User: The target is a bacterial nuclear transport factor 2 family protein.

Target sequence: MRQQFCSVWPATLAGMLVFAAIPQCGRAQPPSAASDPAPGAPLAQALPSDPGAVVRQLLEAMTSNDPARIRALFAANASQAYGNGPAKSGEDFFRWLDSDIIERGGRVNDPQVVVTGNDVVVTGQYNSRGYTSRADFLFRVEDGRIVSWRMRY

Starting minibinder: MEIEAELEVYEDGTAEATVTVYDDGEVIQENTFTASPEDDPILDIAFRMADNDGNLYEIEVTVEAEKEGDEPSAEAEVEVELLYAN

The predicted pose of the binder on its target:
């Protein structure tokens, strides 16, 4: 089944989609006034049987935009896929991780984390530079490292 | 699969494109792309997704935001490529 479409602005007609949009007076929720940060789990500590903690460390590392911390949480053979589509793994995974997540400053706001055995589901709002989407991520954790990251879309 | 795009332009020149992806009339993804004349006036980002049949697509969105004097304008383009047919 083919789908299509979307609108394409012709080069011959400048300003075809010019809107005087109504100024948006959004209500930004103020950030919580956090007390002094509590000590977090050390990154060097192995957490072999706590998949939720590993994934929460990933979410924290992404929010901190810390590439070394982000990469260290994944197994060398980690894989990534969308829906039921083909996976990329290993070196291709880390290339994708660097380009699509780390370089774009990706993070998850308002995350909900649900743990079932070694599977961890994260939902919330995914934000990166210039880009916002709904997060719906399925992670598998083995031996304290993430072995797969599947977008459930 | 059907894709819709909507573009809004604000007084400060910020442009926001919203790309909505449908499968059988249901929203399966909704992504927002923002360009600004002062910060990132040209945004060119691709995202990937699978439809319910497992076909993998790449959707590339380009948003250009401009402000000449006090006159904002913007353009957006969406391109779709089938990467893998299931």
């Amino acid at each position: 089944m083919r789908q299509q479409f979307c609108s394409v602005w012709p080069a011959t007609l400048a300003g075809m989609l010019v809107f005087a949009a109504i100024p948006q007076c959004g209500r930004a929720q103020p950030p919580s006034a956090a007390s002094d940060p509590a000590p977090g789990a050390p990154l060097a500590q192995a957490l072999p049987s706590d998949p939720g903690a590993v994934v929460r460390q990933l979410l924290e590392a992404m929010t901190s935009n810390d590439p070394a911390r982000i990469r260290a949480l994944f197994a060398a053979n980690a894989s990534q896929a969308y829906g039921n589509g083909p996976a990329k793994s290993g070196e291709d995974f880390f290339r994708w991780l660097d380009s699509d997540i780390i370089e774009r400053g990706g993070r998850v706001n308002d995350p909900q984390v649900v743990v079932t055995g070694n599977d961890v589901v994260v939902t919330g709002q995914y934000n990166s530079r210039g880009y916002t989407s709904r997060a719906d991520f399925l992670f598998r954790v083995e031996d304290g490292r993430i072995v797969s990251w599947r977008m459930r879309y | 699969m059907e894709i819709e795009a909507e573009l809004e332009v604000y007084e400060d020149g910020t442009a926001e494109a919203t790309v909505t992806v449908y499968d059988d009339g249901e929203v399966i993804q909704e992504n927002t792309f923002t360009a600004s004349p002062e910060d990132d006036p040209i945004l060119d980002i691709a995202f990937r997704m699978a439809d319910n049949d497992g076909n993998l697509y790449e959707i590339e969105v380009t948003v250009e935001a401009e402000k000449e004097g006090d006159e904002p304008s913007a353009e957006a383009e969406v391109e779709v490529e089938l990467l893998y047919a299931n």

Model: All structures and binding changes here are computed predictions for each variant, not measurements.

User: Binder Gln29 grazes target Ser133, Arg134 and Tyr153, and binder Ala46 has a backbone hydrogen bond to target Arg104. Would p.Gln29His + p.Ala46Asp disrupt binding?

Model: No, predicted binding improves, and this candidate becomes the template for further edits. His29 packs against target Tyr153, while Asp46 keeps the hydrogen bond and adds a salt bridge to Arg104. Binder Glu4 also meets target Cys6. Ring packing and charge pairing may both contribute.

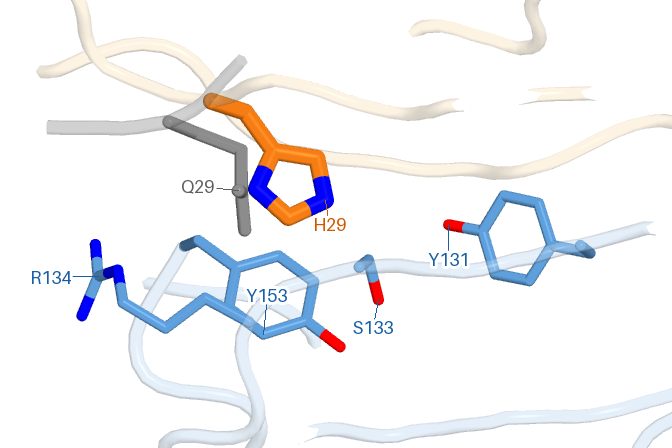
The p.Gln29His edit, old side chain gray and new orange, with target Tyr131, Ser133, Arg134 and Tyr153 in blue. The close-ups each come from a single predicted structure, whose polar contacts are dashed; the description keeps to bonds found in a majority of the models.

User: Binder Ala76 pairs backbones with target Phe19 and packs against it. Would p.Ala76Leu outcompete the template?

Model: Yes, it is predicted to, and it becomes the template. The pose shifts, Leu76 has no stable target contact, and binder Met1 and Glu2 let go of target Ala11 and Val8. These losses don't explain the gain.

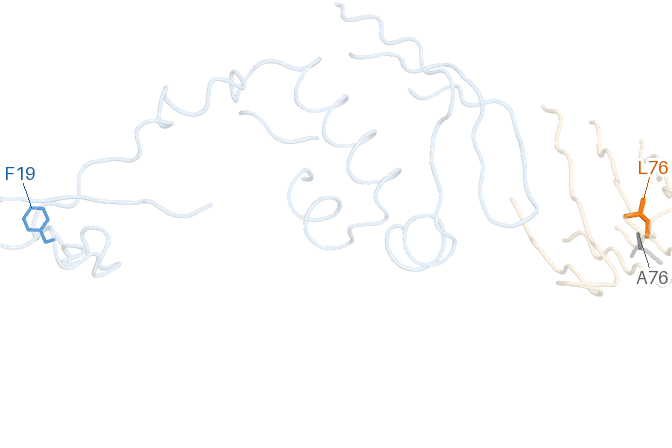
The p.Ala76Leu edit with target Phe19.

User: Binder Asn31 hydrogen-bonds to and rests on target Tyr131; binder Arg48 lies against target Tyr82, near the like-charged Lys88. Does p.Asn31Gln + p.Arg48Lys weaken the interaction?

Model: Yes, the modelled interaction weakens greatly. No reliable pose emerges, so contacts cannot show which of these conservative edits is costly.

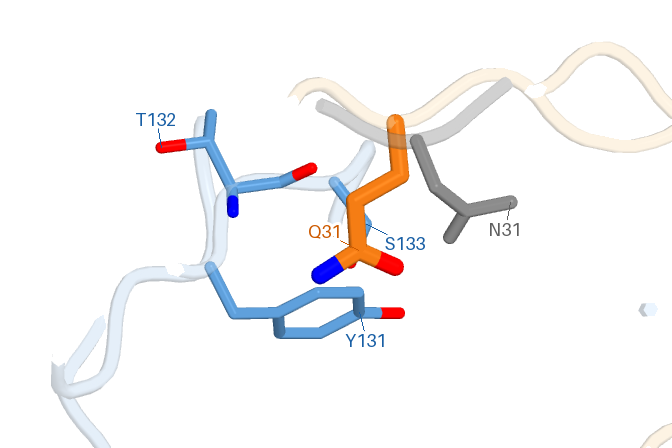
The p.Asn31Gln edit with target Tyr131, Thr132 and Ser133.

User: Binder Glu30 skims target Thr132 through Arg134, while binder Leu43 and Arg48 rest on target Gly130 and Tyr82. Does p.Glu30Ala + p.Leu43Phe + p.Arg48Val do anything to binding?

Model: Yes, it sharply weakens predicted binding, leaving the binder's placement uncertain. Phenylalanine may crowd Gly130, or valine may fall short of Tyr82.

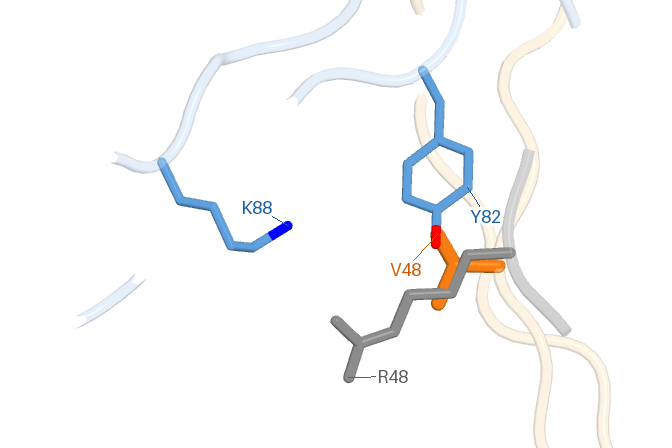
The p.Arg48Val edit with target Tyr82 and Lys88.

User: Binder Phe33 and Met49 pack against target Tyr131 and Tyr153, and binder Asp40 forms a salt bridge with target Arg129. Any penalty from p.Phe33Val + p.Asp40Glu + p.Met49Ser?

Model: Yes, a large predicted penalty, with no dependable pose. Shrinking two hydrophobic side chains plausibly strips packing from the target tyrosines.

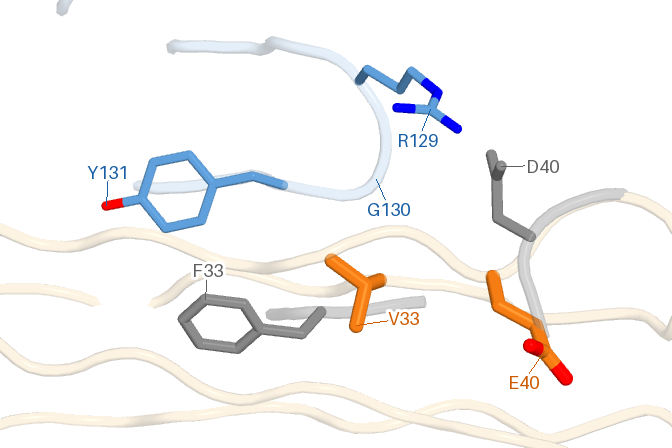
The p.Phe33Val + p.Asp40Glu edits with target Arg129, Gly130 and Tyr131.

User: Binder His29, Ile45 and Asp46 engage target Tyr153, Tyr131 and Arg104, respectively. Would p.His29Tyr + p.Ile45Met + p.Asp46Ala help or hurt?

Model: Hurt badly, by the prediction. In a different pose, Tyr29 only brushes target Thr132, Met45 lies along target Gly130 through Thr132, and Ala46 pairs with that stretch's backbone. These contacts probably cannot replace the salt bridge and Tyr153 packing.

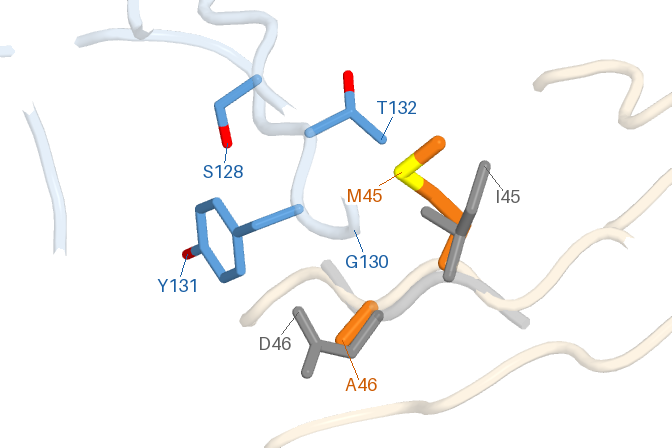
The p.Ile45Met + p.Asp46Ala edits with target Ser128, Gly130, Tyr131 and Thr132.

User: Binder Asp44 and Glu60 make no lasting target contact. Would p.Asp44Glu + p.Glu60Lys disrupt binding?

Model: Yes, predicted binding suffers. The pose shifts, but neither new residue engages the target, so the cause is unclear.

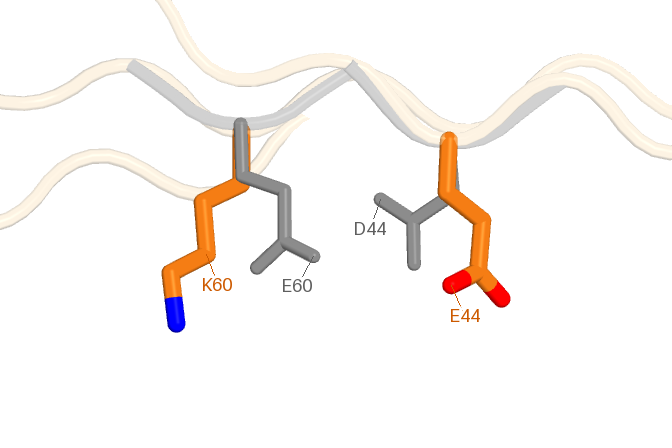
The p.Asp44Glu + p.Glu60Lys edits, with no target residue close enough to draw.

User: Binder Phe33 sits against target Tyr131, and binder Asp40 pairs with target Arg129. Would p.Phe33Leu + p.Asp40Glu outcompete the template?

Model: No, it is expected to lose. Both contacts survive, but in a different pose. The aromatic ring or the shorter acid may suit the template's geometry better.

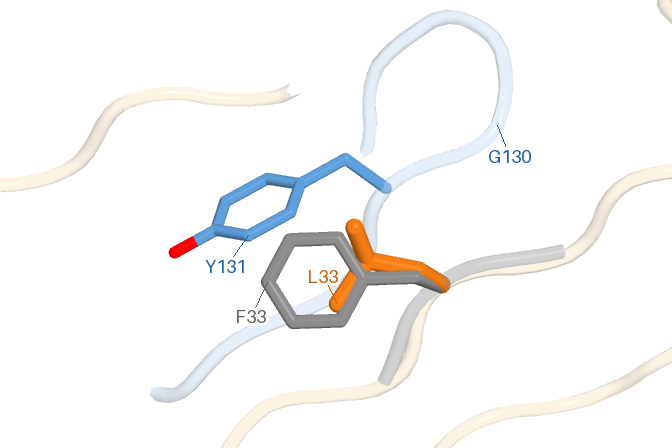
The p.Phe33Leu edit with target Gly130 and Tyr131.

User: Binder His29 and Met49 both lean on target Tyr153, and binder Asp46 bridges to target Arg104. Does p.His29Ala + p.Asp46Tyr + p.Met49Val weaken the interaction?

Model: Yes, severely in the prediction, which gives no trustworthy pose. Losing the histidine ring and the negative charge could explain it, though no edit is isolated.

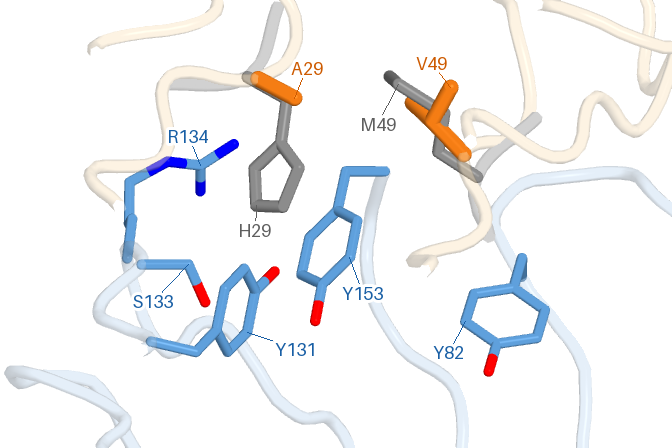
The p.His29Ala + p.Met49Val edits with target Tyr82, Tyr131 and Tyr153.

User: Binder Glu30 lightly touches target Thr132 through Arg134, and binder Asp46 holds target Arg104. Does p.Glu30Ala + p.Asp46Arg affect binding at all?

Model: Yes, computed binding is far weaker. Ala30 keeps the light contacts and Arg46 the backbone hydrogen bond, but the salt bridge goes, as does binder Ile28's backbone bond to target Arg134. A positive charge facing Arg104 is the likeliest problem.

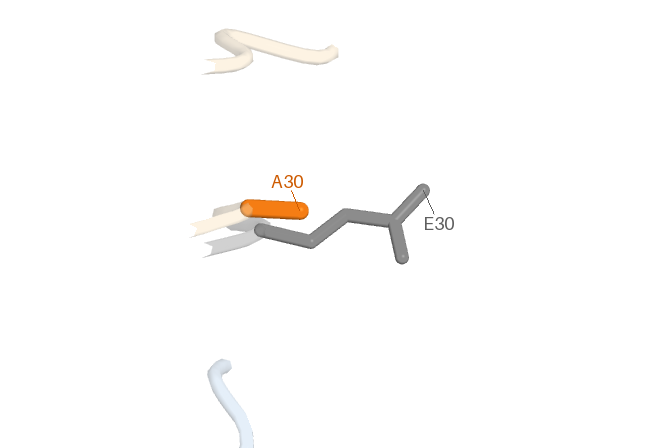
The p.Glu30Ala edit, with no target residue near enough to show.

User: Binder Ile3 has no consistent target contact, and binder Ile45 packs against target Tyr131. Any penalty from p.Ile3Val + p.Ile45Tyr?

Model: None; it's a predicted bonus, and this candidate becomes the template. In a shifted pose, Tyr45 nestles against target Arg104, Ser128 and Tyr131 and hydrogen-bonds to Ser128. Its broad ring and hydroxyl plausibly suit this partly polar patch, while Val3 finds no steady partner.

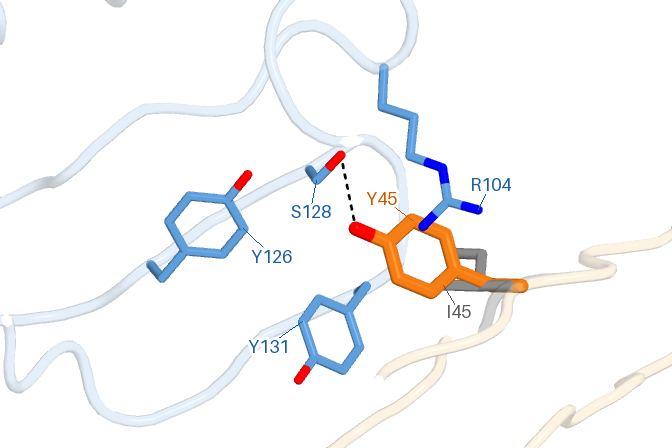
The p.Ile45Tyr edit with target Arg104, Tyr126, Ser128 and Tyr131.

User: Binder Asn31 packs and hydrogen-bonds with target Tyr131, binder Met49 meets target Tyr153, and binder Pro72 lacks a stable contact. Would p.Asn31Gly + p.Met49Val + p.Pro72Ala help or hurt?

Model: Help, as modelled, and all three join the template. The pose shifts: Gly31 just brushes target Tyr131 through Ser133, Val49 retains Tyr153, and Ala72 stays unengaged. Binder His29 gains a hydrogen bond to Tyr131, perhaps because glycine makes room.

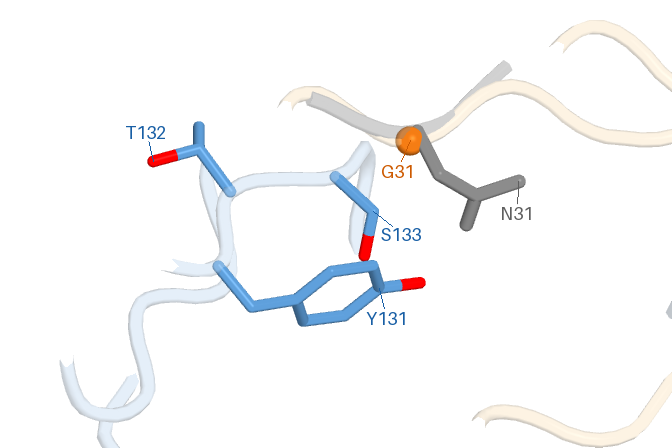
The p.Asn31Gly edit with target Tyr131, Thr132 and Ser133.

User: Binder Glu2 rests on target Trp9, and binder Leu56 on target Tyr82 and Pro86. Would p.Glu2Leu + p.Leu56Met disrupt binding?

Model: Yes, predicted binding is heavily disrupted. Leu2 leaves Trp9 and Met56 keeps only Pro86. As the pose shifts, binder Val3 loses a backbone pairing with target Val8, and binder Tyr45 loses target Ser128. The cost may be spread across these sites.

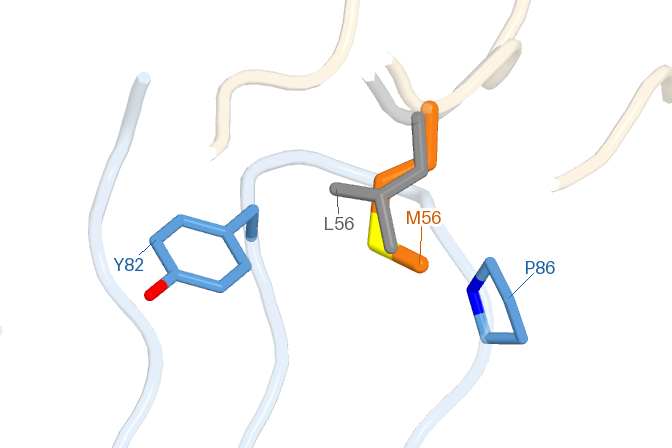
The p.Leu56Met edit with target Tyr82 and Pro86.

User: Binder Val3 pairs backbones with target Val8, while binder Ala72 has no regular partner. Would reverting both, p.Val3Ile + p.Ala72Pro, outcompete the template?

Model: Plausibly not; they are predicted to be evenly matched, so the template stays. The pose shifts, Ile3 grazes target Cys6 and Pro72 remains unengaged. This suggests the earlier gains owe more to Tyr45 and to Gly31 with Val49.

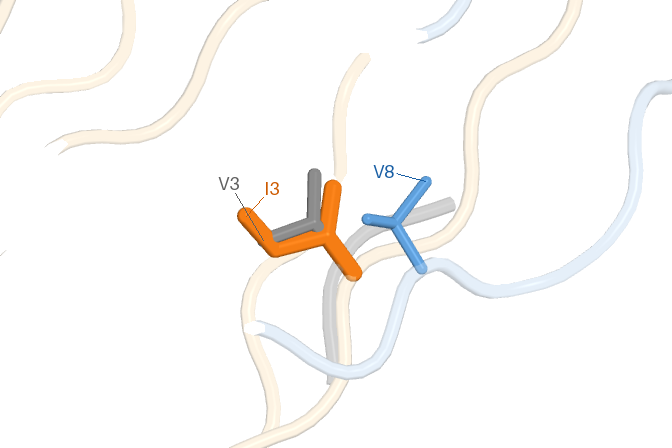
The p.Val3Ile edit with target Val8.

User: Binder Ile28 skims target Tyr153; binder Glu11 and Glu81 have no persistent target contacts. Does p.Glu11Leu + p.Ile28Ala + p.Glu81Ala weaken the interaction?

Model: Yes, it is predicted to be far weaker, with no reliable placement. The sparse original contacts don't account for that.

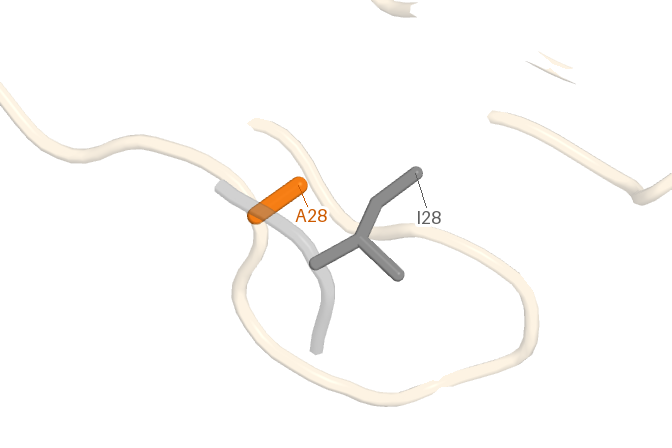
The p.Ile28Ala edit, with no target residue within drawing range.

User: Does p.Ile28His alone, at that glancing contact with target Tyr153, do anything to binding?

Model: Not really; it is computed as neutral and isn't kept. His28 packs against Tyr153, and the binder's first strand gains contacts with target Phe19 and Ala21. Binder His29 loses its hydrogen bond to target Tyr131, which may offset them.

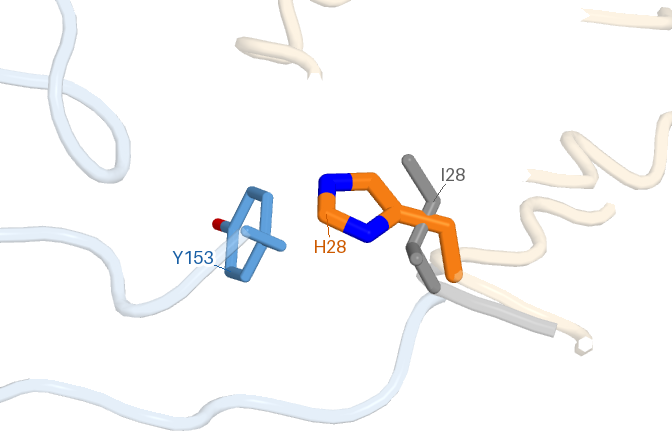
The p.Ile28His edit with target Tyr153.

User: Binder Ser73 has no stable contact, binder Leu76 brushes target Leu17 and Val18, and binder Val78 also brushes Leu17. Any penalty from p.Ser73Phe + p.Leu76Met + p.Val78Ala?

Model: None predicted, and no bonus either, so the template stands. Phe73 grazes target Ala21 through Pro23, Met76 packs and pairs backbones with target Phe19, and Ala78 pairs with Leu17. The binder's first strand gains contacts too, with Val3 switching from target Val8 to Trp9. This region may accept several comparable arrangements.

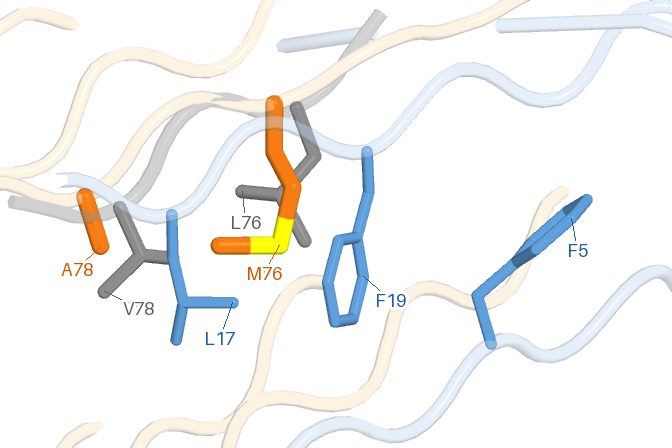
The p.Leu76Met + p.Val78Ala edits with target Phe5, Leu17 and Phe19.

User: Binder Glu2 lies against target Trp9, and binder Thr32 pairs backbones with target Thr132. Would p.Glu2Leu + p.Thr32Asn help or hurt?

Model: Neither, really, in the prediction, and the template is unchanged. Asn32 keeps the pairing, which needs no side-chain atoms. The pose shifts, Leu2 leaves Trp9, and binder Val3 loses its bond to target Val8. Tolerance of those losses points toward Met56 as the trouble in the earlier Leu2 candidate, without proving it.

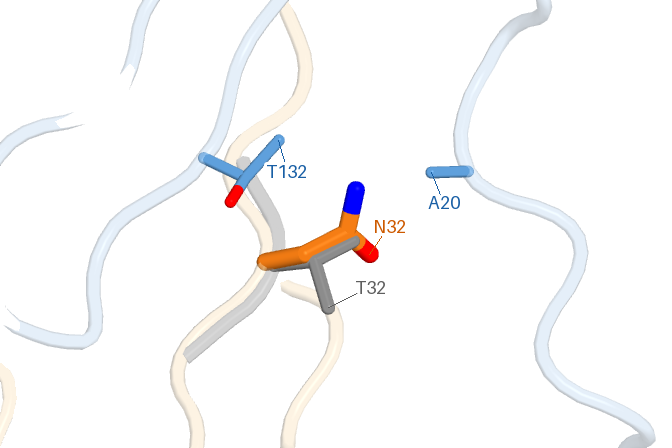
The p.Thr32Asn edit with target Ala20 and Thr132.

User: Which candidate is best overall?

Model: The template carrying p.Ile3Val + p.Gln29His + p.Asn31Gly + p.Ile45Tyr + p.Ala46Asp + p.Met49Val + p.Pro72Ala + p.Ala76Leu. It is predicted to bind far better than the start, with a confidently modelled interface.

Its sequence: MEVEAELEVYEDGTAEATVTVYDDGEVIHEGTFTASPEDDPILDYDFRVADNDGNLYEIEVTVEAEKEGDEASAELEVEVELLYAN

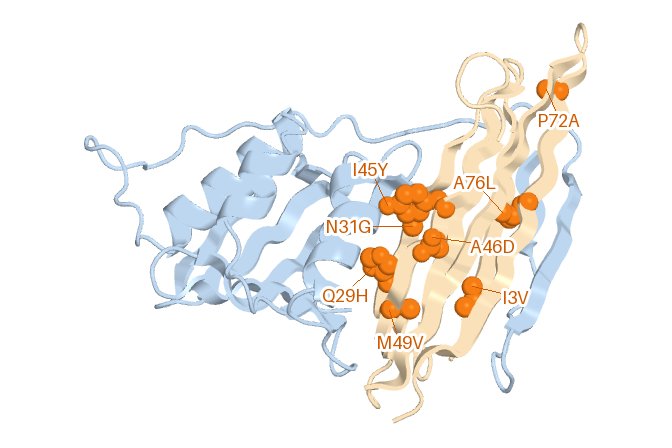
The whole final complex, target pale blue and binder pale orange, with side chains that differ from the start as orange spheres.

User: What does this target want from a binder?

Model: The predictions favor a strand that pairs with the backbone of target Gly130 and Thr132, here through binder Thr34 and Thr32, plus packing around the target's tyrosines. Binder Phe33, Tyr45 and Phe47 bring aromatic rings to target Tyr131, and a small residue at binder position 31 may let His29 hydrogen-bond there too. Binder His29 and Val49 cover target Tyr153, while binder Arg48, Ala50, Leu56 and Tyr84 cover the patch formed by target Tyr82 and Pro86. For polar contacts, they favor an acid at binder position 46 facing target Arg104 and a tyrosine hydroxyl at 45 reaching target Ser128.

They disfavor candidates that remove or reverse the charge at binder position 46, shrink Phe33, or replace His29, Arg48 or Leu56, although all that evidence comes from combined edits. Extra contacts with the target's N-terminal segment bring no dependable predicted gain.